# A minibinder against a HicB-like antitoxin

A tyrosine on a β-strand stands at the centre of this site, within reach of both a helix and a strand of the binder. The target is a HicB-like antitoxin domain-containing protein from a toxin-antitoxin system, and its partner is a 93-residue minibinder.

Target sequence: MLYPIILEQVSDGYVVAVPDIDGCYSAGDTLQEAYNNVKQAIESHLELVVKDGGEIPQPTSIENHRNDPDLAEHHVFFGIVDVDLSHLMGKTEKINVTLPSHLIKRIDAYVSQHVEYKSRSGFLAKVAADRIFSV

Starting binder: GEEISLISLLFKAARRVIRNRGFSFIRRSEDYDLEVERINPDDPNKFEVILRDKDEIVIRIIVIDGSIIGVYIFPPKDESKREAIREAIKLLQ

Here is the predicted structure of the unmutated complex.
Amino acid sequence: MLYPIILEQVSDGYVVAVPDIDGCYSAGDTLQEAYNNVKQAIESHLELVVKDGGEIPQPTSIENHRNDPDLAEHHVFFGIVDVDLSHLMGKTEKINVTLPSHLIKRIDAYVSQHVEYKSRSGFLAKVAADRIFSV
Amino acid sequence: GEEISLISLLFKAARRVIRNRGFSFIRRSEDYDLEVERINPDDPNKFEVILRDKDEIVIRIIVIDGSIIGVYIFPPKDESKREAIREAIKLLQ
Repeated sequence: MLYPIILEQVSDGYVVAVPDIDGCYSAGDTLQEAYNNVKQAIESHLELVVKDGGEIPQPTSIENHRNDPDLAEHHVFFGIVDVDLSHLMGKTEKINVTLPSHLIKRIDAYVSQHVEYKSRSGFLAKVAADRIFSV
Repeated sequence: GEEISLISLLFKAARRVIRNRGFSFIRRSEDYDLEVERINPDDPNKFEVILRDKDEIVIRIIVIDGSIIGVYIFPPKDESKREAIREAIKLLQ
């Protein structure tokens, strides 16, 4: 998931805010360190949000945050961090579903040619997540 | 802004305590408890420093491999973020 970030220089480094995750901050002595740290900070925060039964905040466009008047008086850098949240989708559960038999055959044939899905269940999980979390 | 400056001071205060004293228990005031919890019981290198207003978490500091990675600040029901940050800085001193 691609989260916009805002980096602001302070006296001896950078502080990072994540506008779509309220209250989430990171820091670093350099831009590189701050960028790497915020990626880990987001992952760790969202692990706790999911553990507590909360929902993952959806990222919005960086364009929605660039016109914030509170940022106009500051030297800020805008960035985007890609956070892999696949491990936060929870533990797998076995469920029973009913699908048209021809669709099942088409899914299995498709998965056999696309290794990124690994299985029927992996395909269904990915497609459902993409549809549910698409903006 | 002023909030970013306070967050920078919070990072500095927490970094100093963790580095100079290692991993140690933390302090209490009349209104706040500051304590340490492991994020995962099986990983001693990943833990958090938590400020609570009674039973409600208001600040969470994430520490990985001895370094502060991030701070998460929850909106307190009855106080501003800035007050919570200032109390955390005080208790870390």

The binder's fifth strand pairs with the target's backbone, with Ile69, Val71 and Ile73 hydrogen bonding to target Ser26, Tyr25 and Gly23, respectively. Its first helix covers target Val10, Val15 and Tyr25, while its fourth strand meets the target helix carrying Ser44 and Leu48.

No experiment stands behind these structures or binding outcomes; all are predictions. Each variant is made from, and compared with, the current lead.

## 1. Val71 to Glu

Changing Val71 to Glu in the binder's fifth strand gives a much poorer predicted binder. The valine pairs its backbone with target Tyr25, whereas the variant cannot be placed reliably on the target. A charge is probably costly at this strand junction, where it would lose access to water.

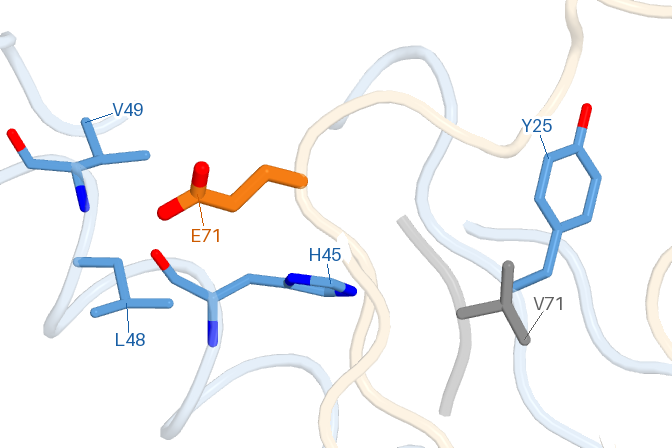
Val71 to Glu, with the variant laid onto the earlier design's pose: old side chain in gray, new in orange, and target Tyr25, His45, Leu48 and Val49 in blue. These views use one predicted model apiece and draw its polar contacts as dashes; a bond that most other predictions lack is treated as absent in the text.

## 2. Arg60 to Met

Arg60 to Met, in the binder's fourth strand, is strongly disfavored by the calculation. The arginine lies against target Leu48, and with methionine no convincing complex emerges. Since methionine could also touch a leucine, the loss may concern arginine's charge or reach.

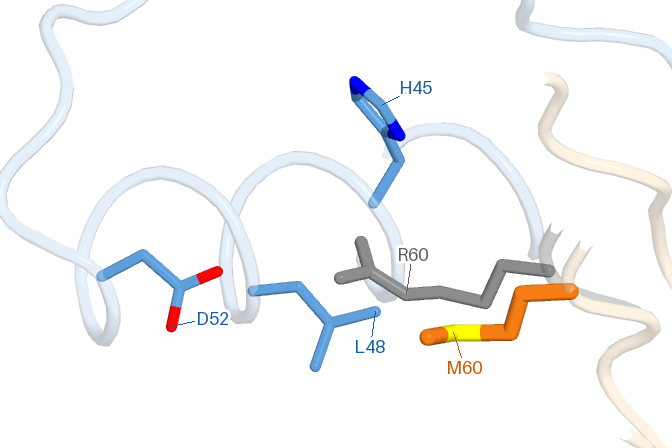
Arg60 to Met, with target His45, Leu48 and Asp52.

## 3. Gly1 to Ser

With Gly1 to Ser at its N-terminus, the design is a better predicted binder and becomes the current lead. Glycine only grazes target Glu8 and His74, while serine makes a backbone hydrogen bond to Glu8. Binder Ile7 also gains contact with target Val15, suggesting that a less flexible terminus helps seat the first helix.

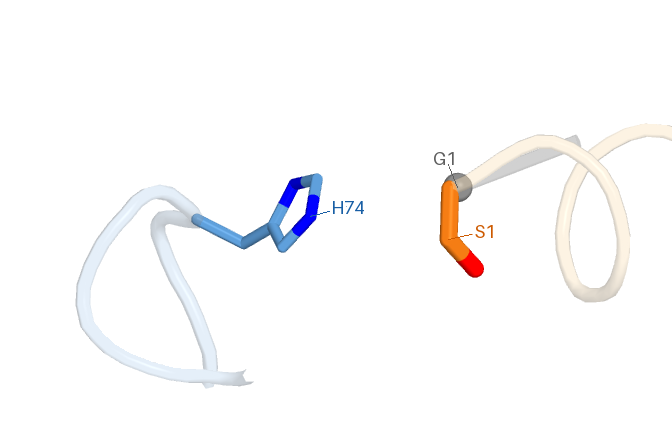
Gly1 to Ser, with target His74.

## 4. Lys12 to Asp, Val71 to Leu and Ile73 to Tyr

Combining Lys12 to Asp, Val71 to Leu and Ile73 to Tyr yields a far poorer predicted binder. In the current lead, Lys12 on the first helix forms a salt bridge with target Asp12, and the other residues pair with the target's backbone. The variant has no dependable docking arrangement. Charge repulsion and crowding along the strand are both plausible, but cannot be separated.

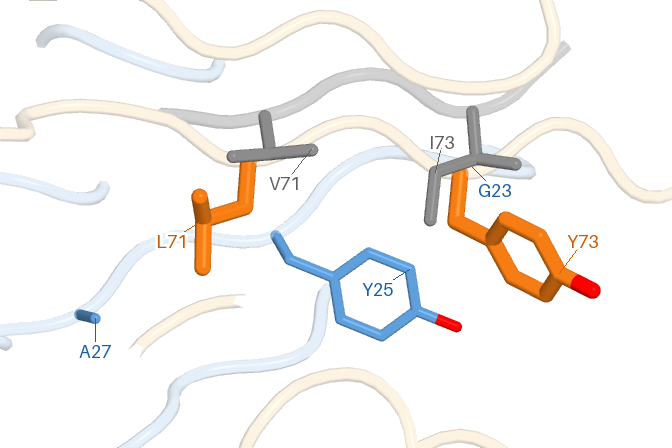
Val71 to Leu and Ile73 to Tyr, with target Gly23, Tyr25 and Ala27.

## 5. Ile73 to Leu

The calculation disfavors Ile73 to Leu in the binder's fifth strand. Leucine keeps the backbone bond to target Gly23 and the contact with Tyr25, and binder Ile4 now reaches that tyrosine too. The contacts do not explain the loss, although isoleucine's β-branched side chain generally suits a strand better.

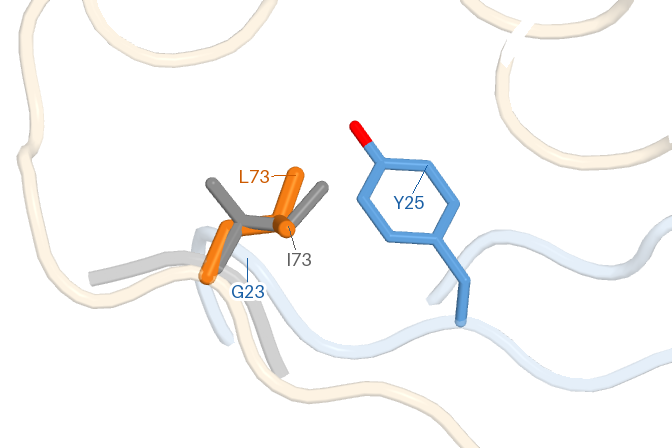
Ile73 to Leu, with target Gly23 and Tyr25.

## 6. Ser1 to Lys

Ser1 to Lys makes a poorer predicted binder. The terminal residue trades its backbone hydrogen bond to target Glu8 for contact with target His74. Farther away, binder Pro76 meets target Asp22, which loses its salt bridge to binder Lys81. The new packing apparently does not repay the lost polar interactions.

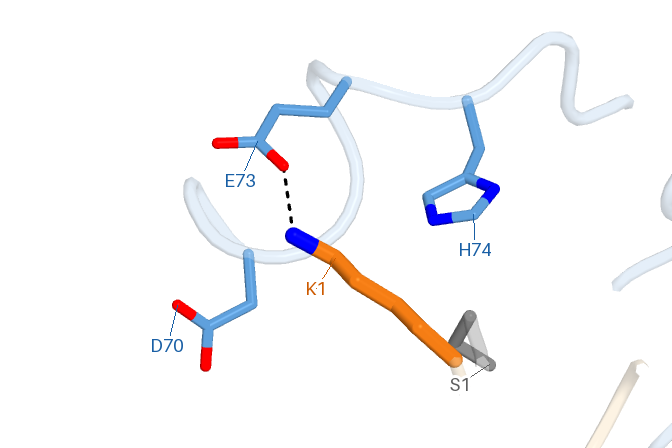
Ser1 to Lys, with target Asp70, Glu73 and His74.

## 7. Ser8 to Ile

In the binder's first helix, Ser8 to Ile is heavily disfavored by the calculation. Either side chain touches target Val10, but binder Ile4 now loses target Glu8, and binder Ile7 loses target Val15. I read this as a bulky residue propping the helix away from the surface.

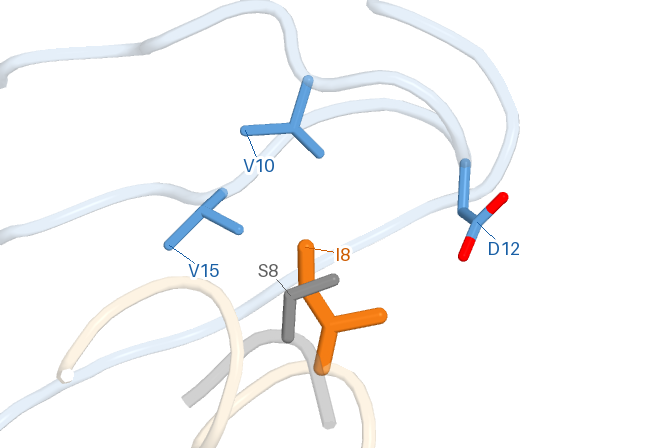
Ser8 to Ile, with target Val10, Asp12 and Val15.

## 8. Ile4 to Ala

Ile4 to Ala, a turn earlier in that helix, gives a better predicted binder and joins Ser1 in the current lead. Alanine still rests against target Glu8 and Val15, and binder Ser1 adds a hydrogen bond to Glu8. The smaller side chain may let the helix settle more comfortably. Binder Arg60 loses contact with target Leu48, so that contact alone is unlikely to explain the arginine's importance.

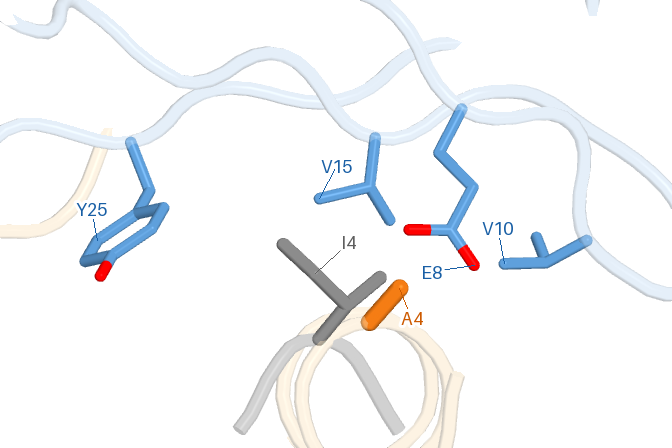
Ile4 to Ala, with target Glu8, Val10, Val15 and Tyr25.

## 9. Ile62 to Phe

Predicted binding is about the same with Ile62 to Phe in the binder's fourth strand, and the replacement is not kept. Isoleucine just brushes target Ser44, whereas the ring spreads over Ser44, His45 and Leu48. However, binder Tyr72 loses its hydrogen bonds to the backbone of target Ala41 and His45, so gains and losses may cancel.

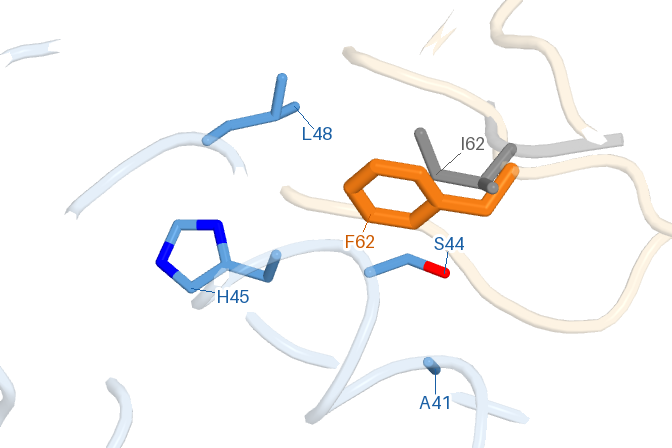
Ile62 to Phe, with target Ala41, Ser44, His45 and Leu48.

## 10. Lys81 to Val

Lys81 to Val, in the binder's second helix, is roughly neutral in the calculation, and the current lead stands. The lysine hydrogen bonds to target Tyr25, while valine makes no persistent target contact. Binder Glu3 also loses its bond to that tyrosine. These bonds seem to add little, perhaps because water can substitute for them.

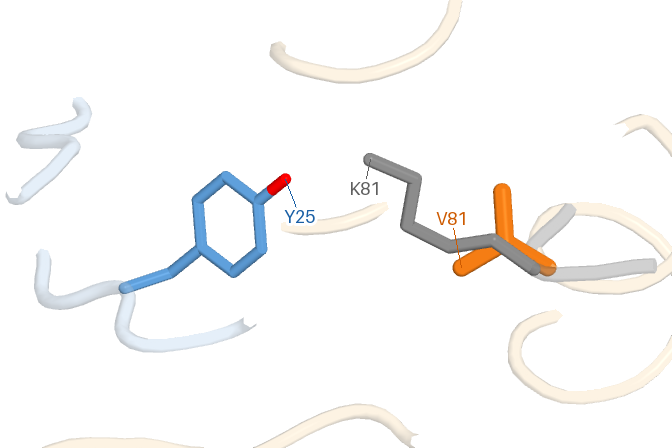
Lys81 to Val, with target Tyr25.

## 11. Ile73 to His

The variant with Ile73 to His is a poorer predicted binder. Isoleucine pairs with the backbone of target Gly23 and leans on Tyr25, but histidine only skims target Asp22 and Gly23. Neighbouring binder Tyr72 also loses its bond to the backbone of target His45. A polar ring appears less able to hold this end of the strand in place.

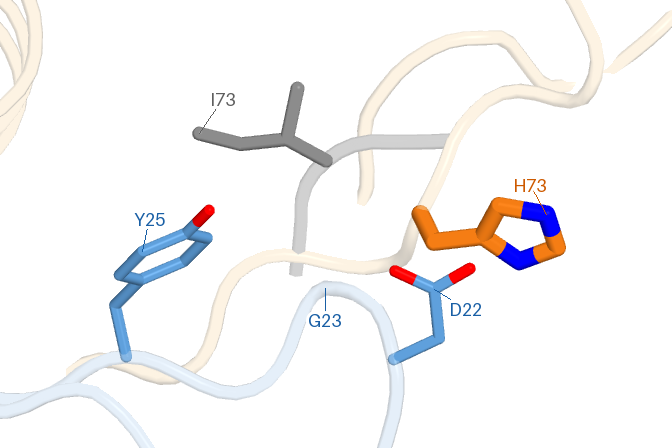
Ile73 to His, with target Asp22, Gly23 and Tyr25.

## 12. Ser5 to Arg, Phe11 to Met and Val71 to Ser

Together, Ser5 to Arg, Phe11 to Met and Val71 to Ser are disfavored by the calculation. On the binder's first helix, position 5 still scarcely reaches target Val10, and Met11 adds target Tyr25 to the contacts phenylalanine makes with Ser26 and Ala27.

Binder Ser71 keeps the backbone bond to Tyr25 but loses valine's packing against it. Binder Ile69 also slips off target Asn37 and Ala41, as binder Ile68 gains a backbone bond to Asn37. Looser strand packing is a reasonable suspect, though no replacement is isolated.

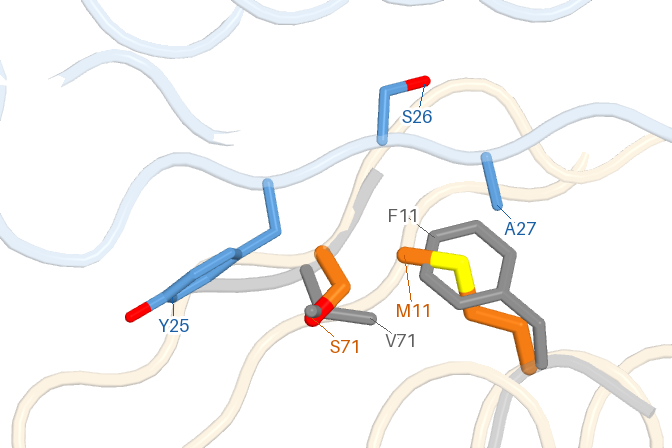
Phe11 to Met and Val71 to Ser, with target Tyr25, Ser26 and Ala27.

## 13. Ile7 to Leu

Ile7 to Leu, in the binder's first helix, produces a poorer predicted binder. Both isomers touch target Val15 and Tyr25, and the differences lie elsewhere. Binder Ile68 gains a backbone bond to target Asn37, but binder Ile69 leaves target Asn37 and Ala41, and binder Tyr72 loses its bond to target His45. A change of shape in the helix may shift how the strand sits.

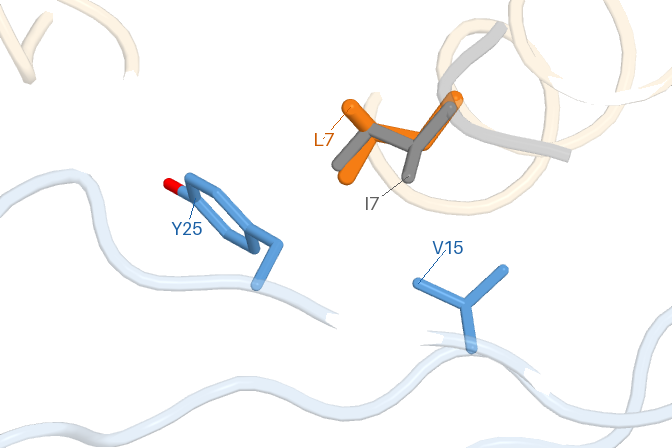
Ile7 to Leu, with target Val15 and Tyr25.

## 14. Lys54 to Arg, Ile69 to Val and Tyr72 to Ser

Together, Lys54 to Arg, Ile69 to Val and Tyr72 to Ser are favored by the calculation, and all three enter the current lead. Binder position 54, in a loop, has no lasting target contact in either form. On the fifth strand, Val69 keeps target Gln40 but gives up Asn37, Ala41 and the backbone bond to Ser26.

Binder Ser72 touches and hydrogen bonds to target His45, losing the tyrosine's links to target Cys24 and Ala41. Meanwhile, binder Phe74 comes against target His45 and Leu48, and binder Arg60 regains Leu48. Smaller side chains may let the sheet approach the target helix, but the credit belongs to the set.

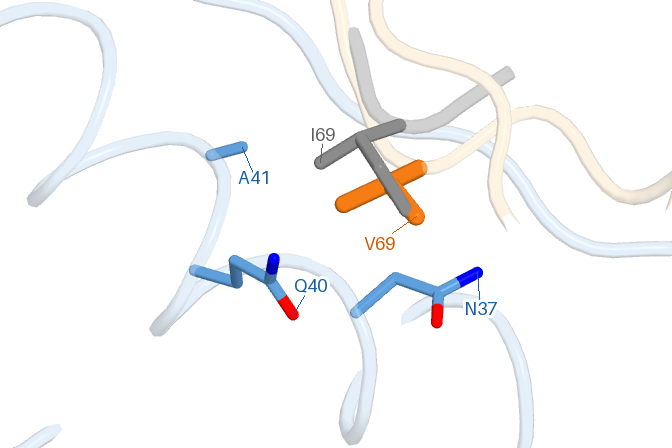
Ile69 to Val, with target Asn37, Gln40 and Ala41.

## 15. Glu3 to Tyr, Ile64 to His and Val71 to Tyr

A variant carrying Glu3 to Tyr, Ile64 to His and Val71 to Tyr is a much poorer predicted binder. Glu3, on the binder's first helix, touches and hydrogen bonds to target Tyr25, whereas its replacement finds no stable partner. Position 64, on the fourth strand, stays at the fringe of target Gln40.

Binder Tyr71 preserves the pairing and packing with Tyr25, yet binder Ser8 loses target Val10 and binder Lys81 loses its bond to Tyr25. Added bulk may displace the first helix, though the cause cannot be assigned to one replacement.

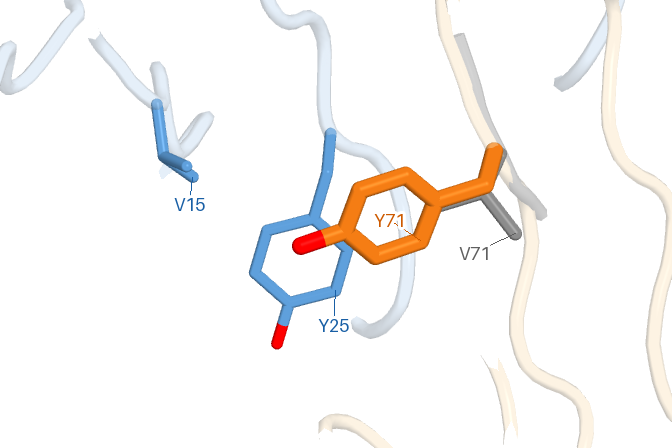
Val71 to Tyr, with target Val15 and Tyr25.

## 16. Ile73 to Leu

Ile73 to Leu, now beside binder Ser72, is again disfavored by the calculation. The backbone bond to target Gly23 and the contact with Tyr25 survive, but packing against Gly23 does not. Although binder Ile62 gains target Ser44, binder Val71 loses its packing against Tyr25, and binder Phe74 leaves target Leu48 and Val49. The same outcome in two backgrounds suggests a preference for isoleucine's shape.

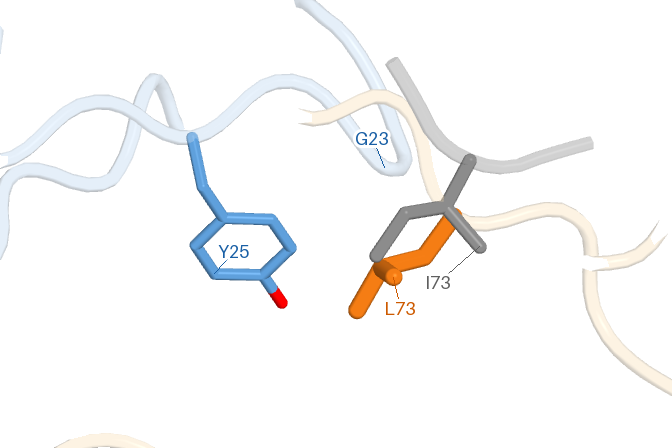
Ile73 to Leu, with target Gly23 and Tyr25.

## 17. Lys12 to Arg

Lys12 to Arg leaves predicted binding essentially unchanged and is not carried forward. The binder's lysine hydrogen bonds to target Ser11 and forms a salt bridge with target Asp12, while arginine makes only glancing contact with either. A positive charge nearby may be enough, or these interactions may simply contribute little.

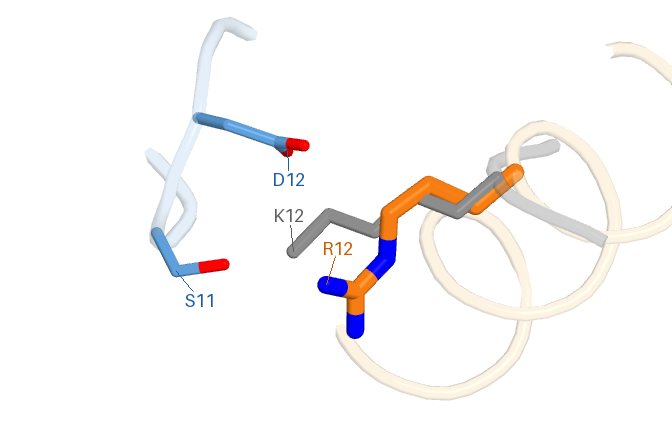
Lys12 to Arg, with target Ser11 and Asp12.

## What this target wants from a binder

The best design overall is variant 14, a far better predicted binder than the start, with a confidently modelled interface. It carries Gly1 to Ser, Ile4 to Ala, Lys54 to Arg, Ile69 to Val and Tyr72 to Ser.

Final binder: SEEASLISLLFKAARRVIRNRGFSFIRRSEDYDLEVERINPDDPNKFEVILRDRDEIVIRIIVIDGSIVGVSIFPPKDESKREAIREAIKLLQ

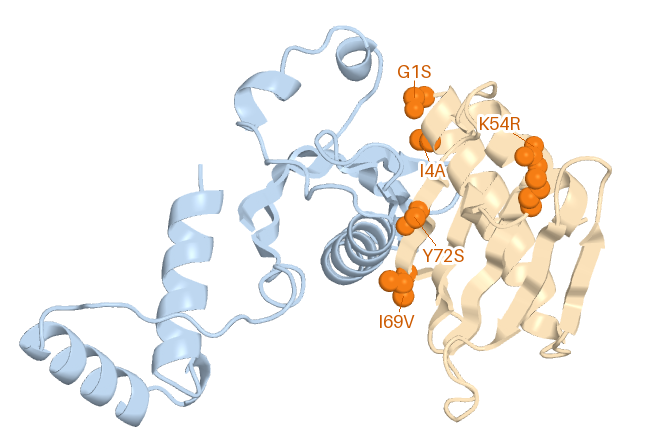
The whole final complex, with the target in pale blue, the binder in pale orange and side chains that differ from the start as orange spheres.

The predictions favor a binder strand paired with the backbone of target Gly23 and Tyr25, with β-branched hydrophobic side chains around the tyrosine. Binder Val71 and Ile73 supply these from the strand, and Ile7 from the helix. Even leucine is disfavored at positions 7 and 73. Every variant that changes Val71 fares worse, although only glutamate is tested alone.

Where the binder's first helix crosses target Glu8, Val10 and Val15, the calculation prefers small residues, Ala4 and Ser8, with Ser1 hydrogen bonding at the terminus. Facing the target helix, it favors keeping binder Arg60. Binder Val69 and Ser72 are favored as a set with Arg54, in an arrangement that puts binder Phe74 against target His45, Leu48 and Val49.

The changes to avoid, by these predictions, are a negative charge at binder position 71, a polar ring at 73 and bulk at 8. Extra packing at position 62 and the particular hydrogen bonds of binder Lys12 and Lys81 make little difference, so a snug fit around the paired strand appears to matter more than added contacts at its edges.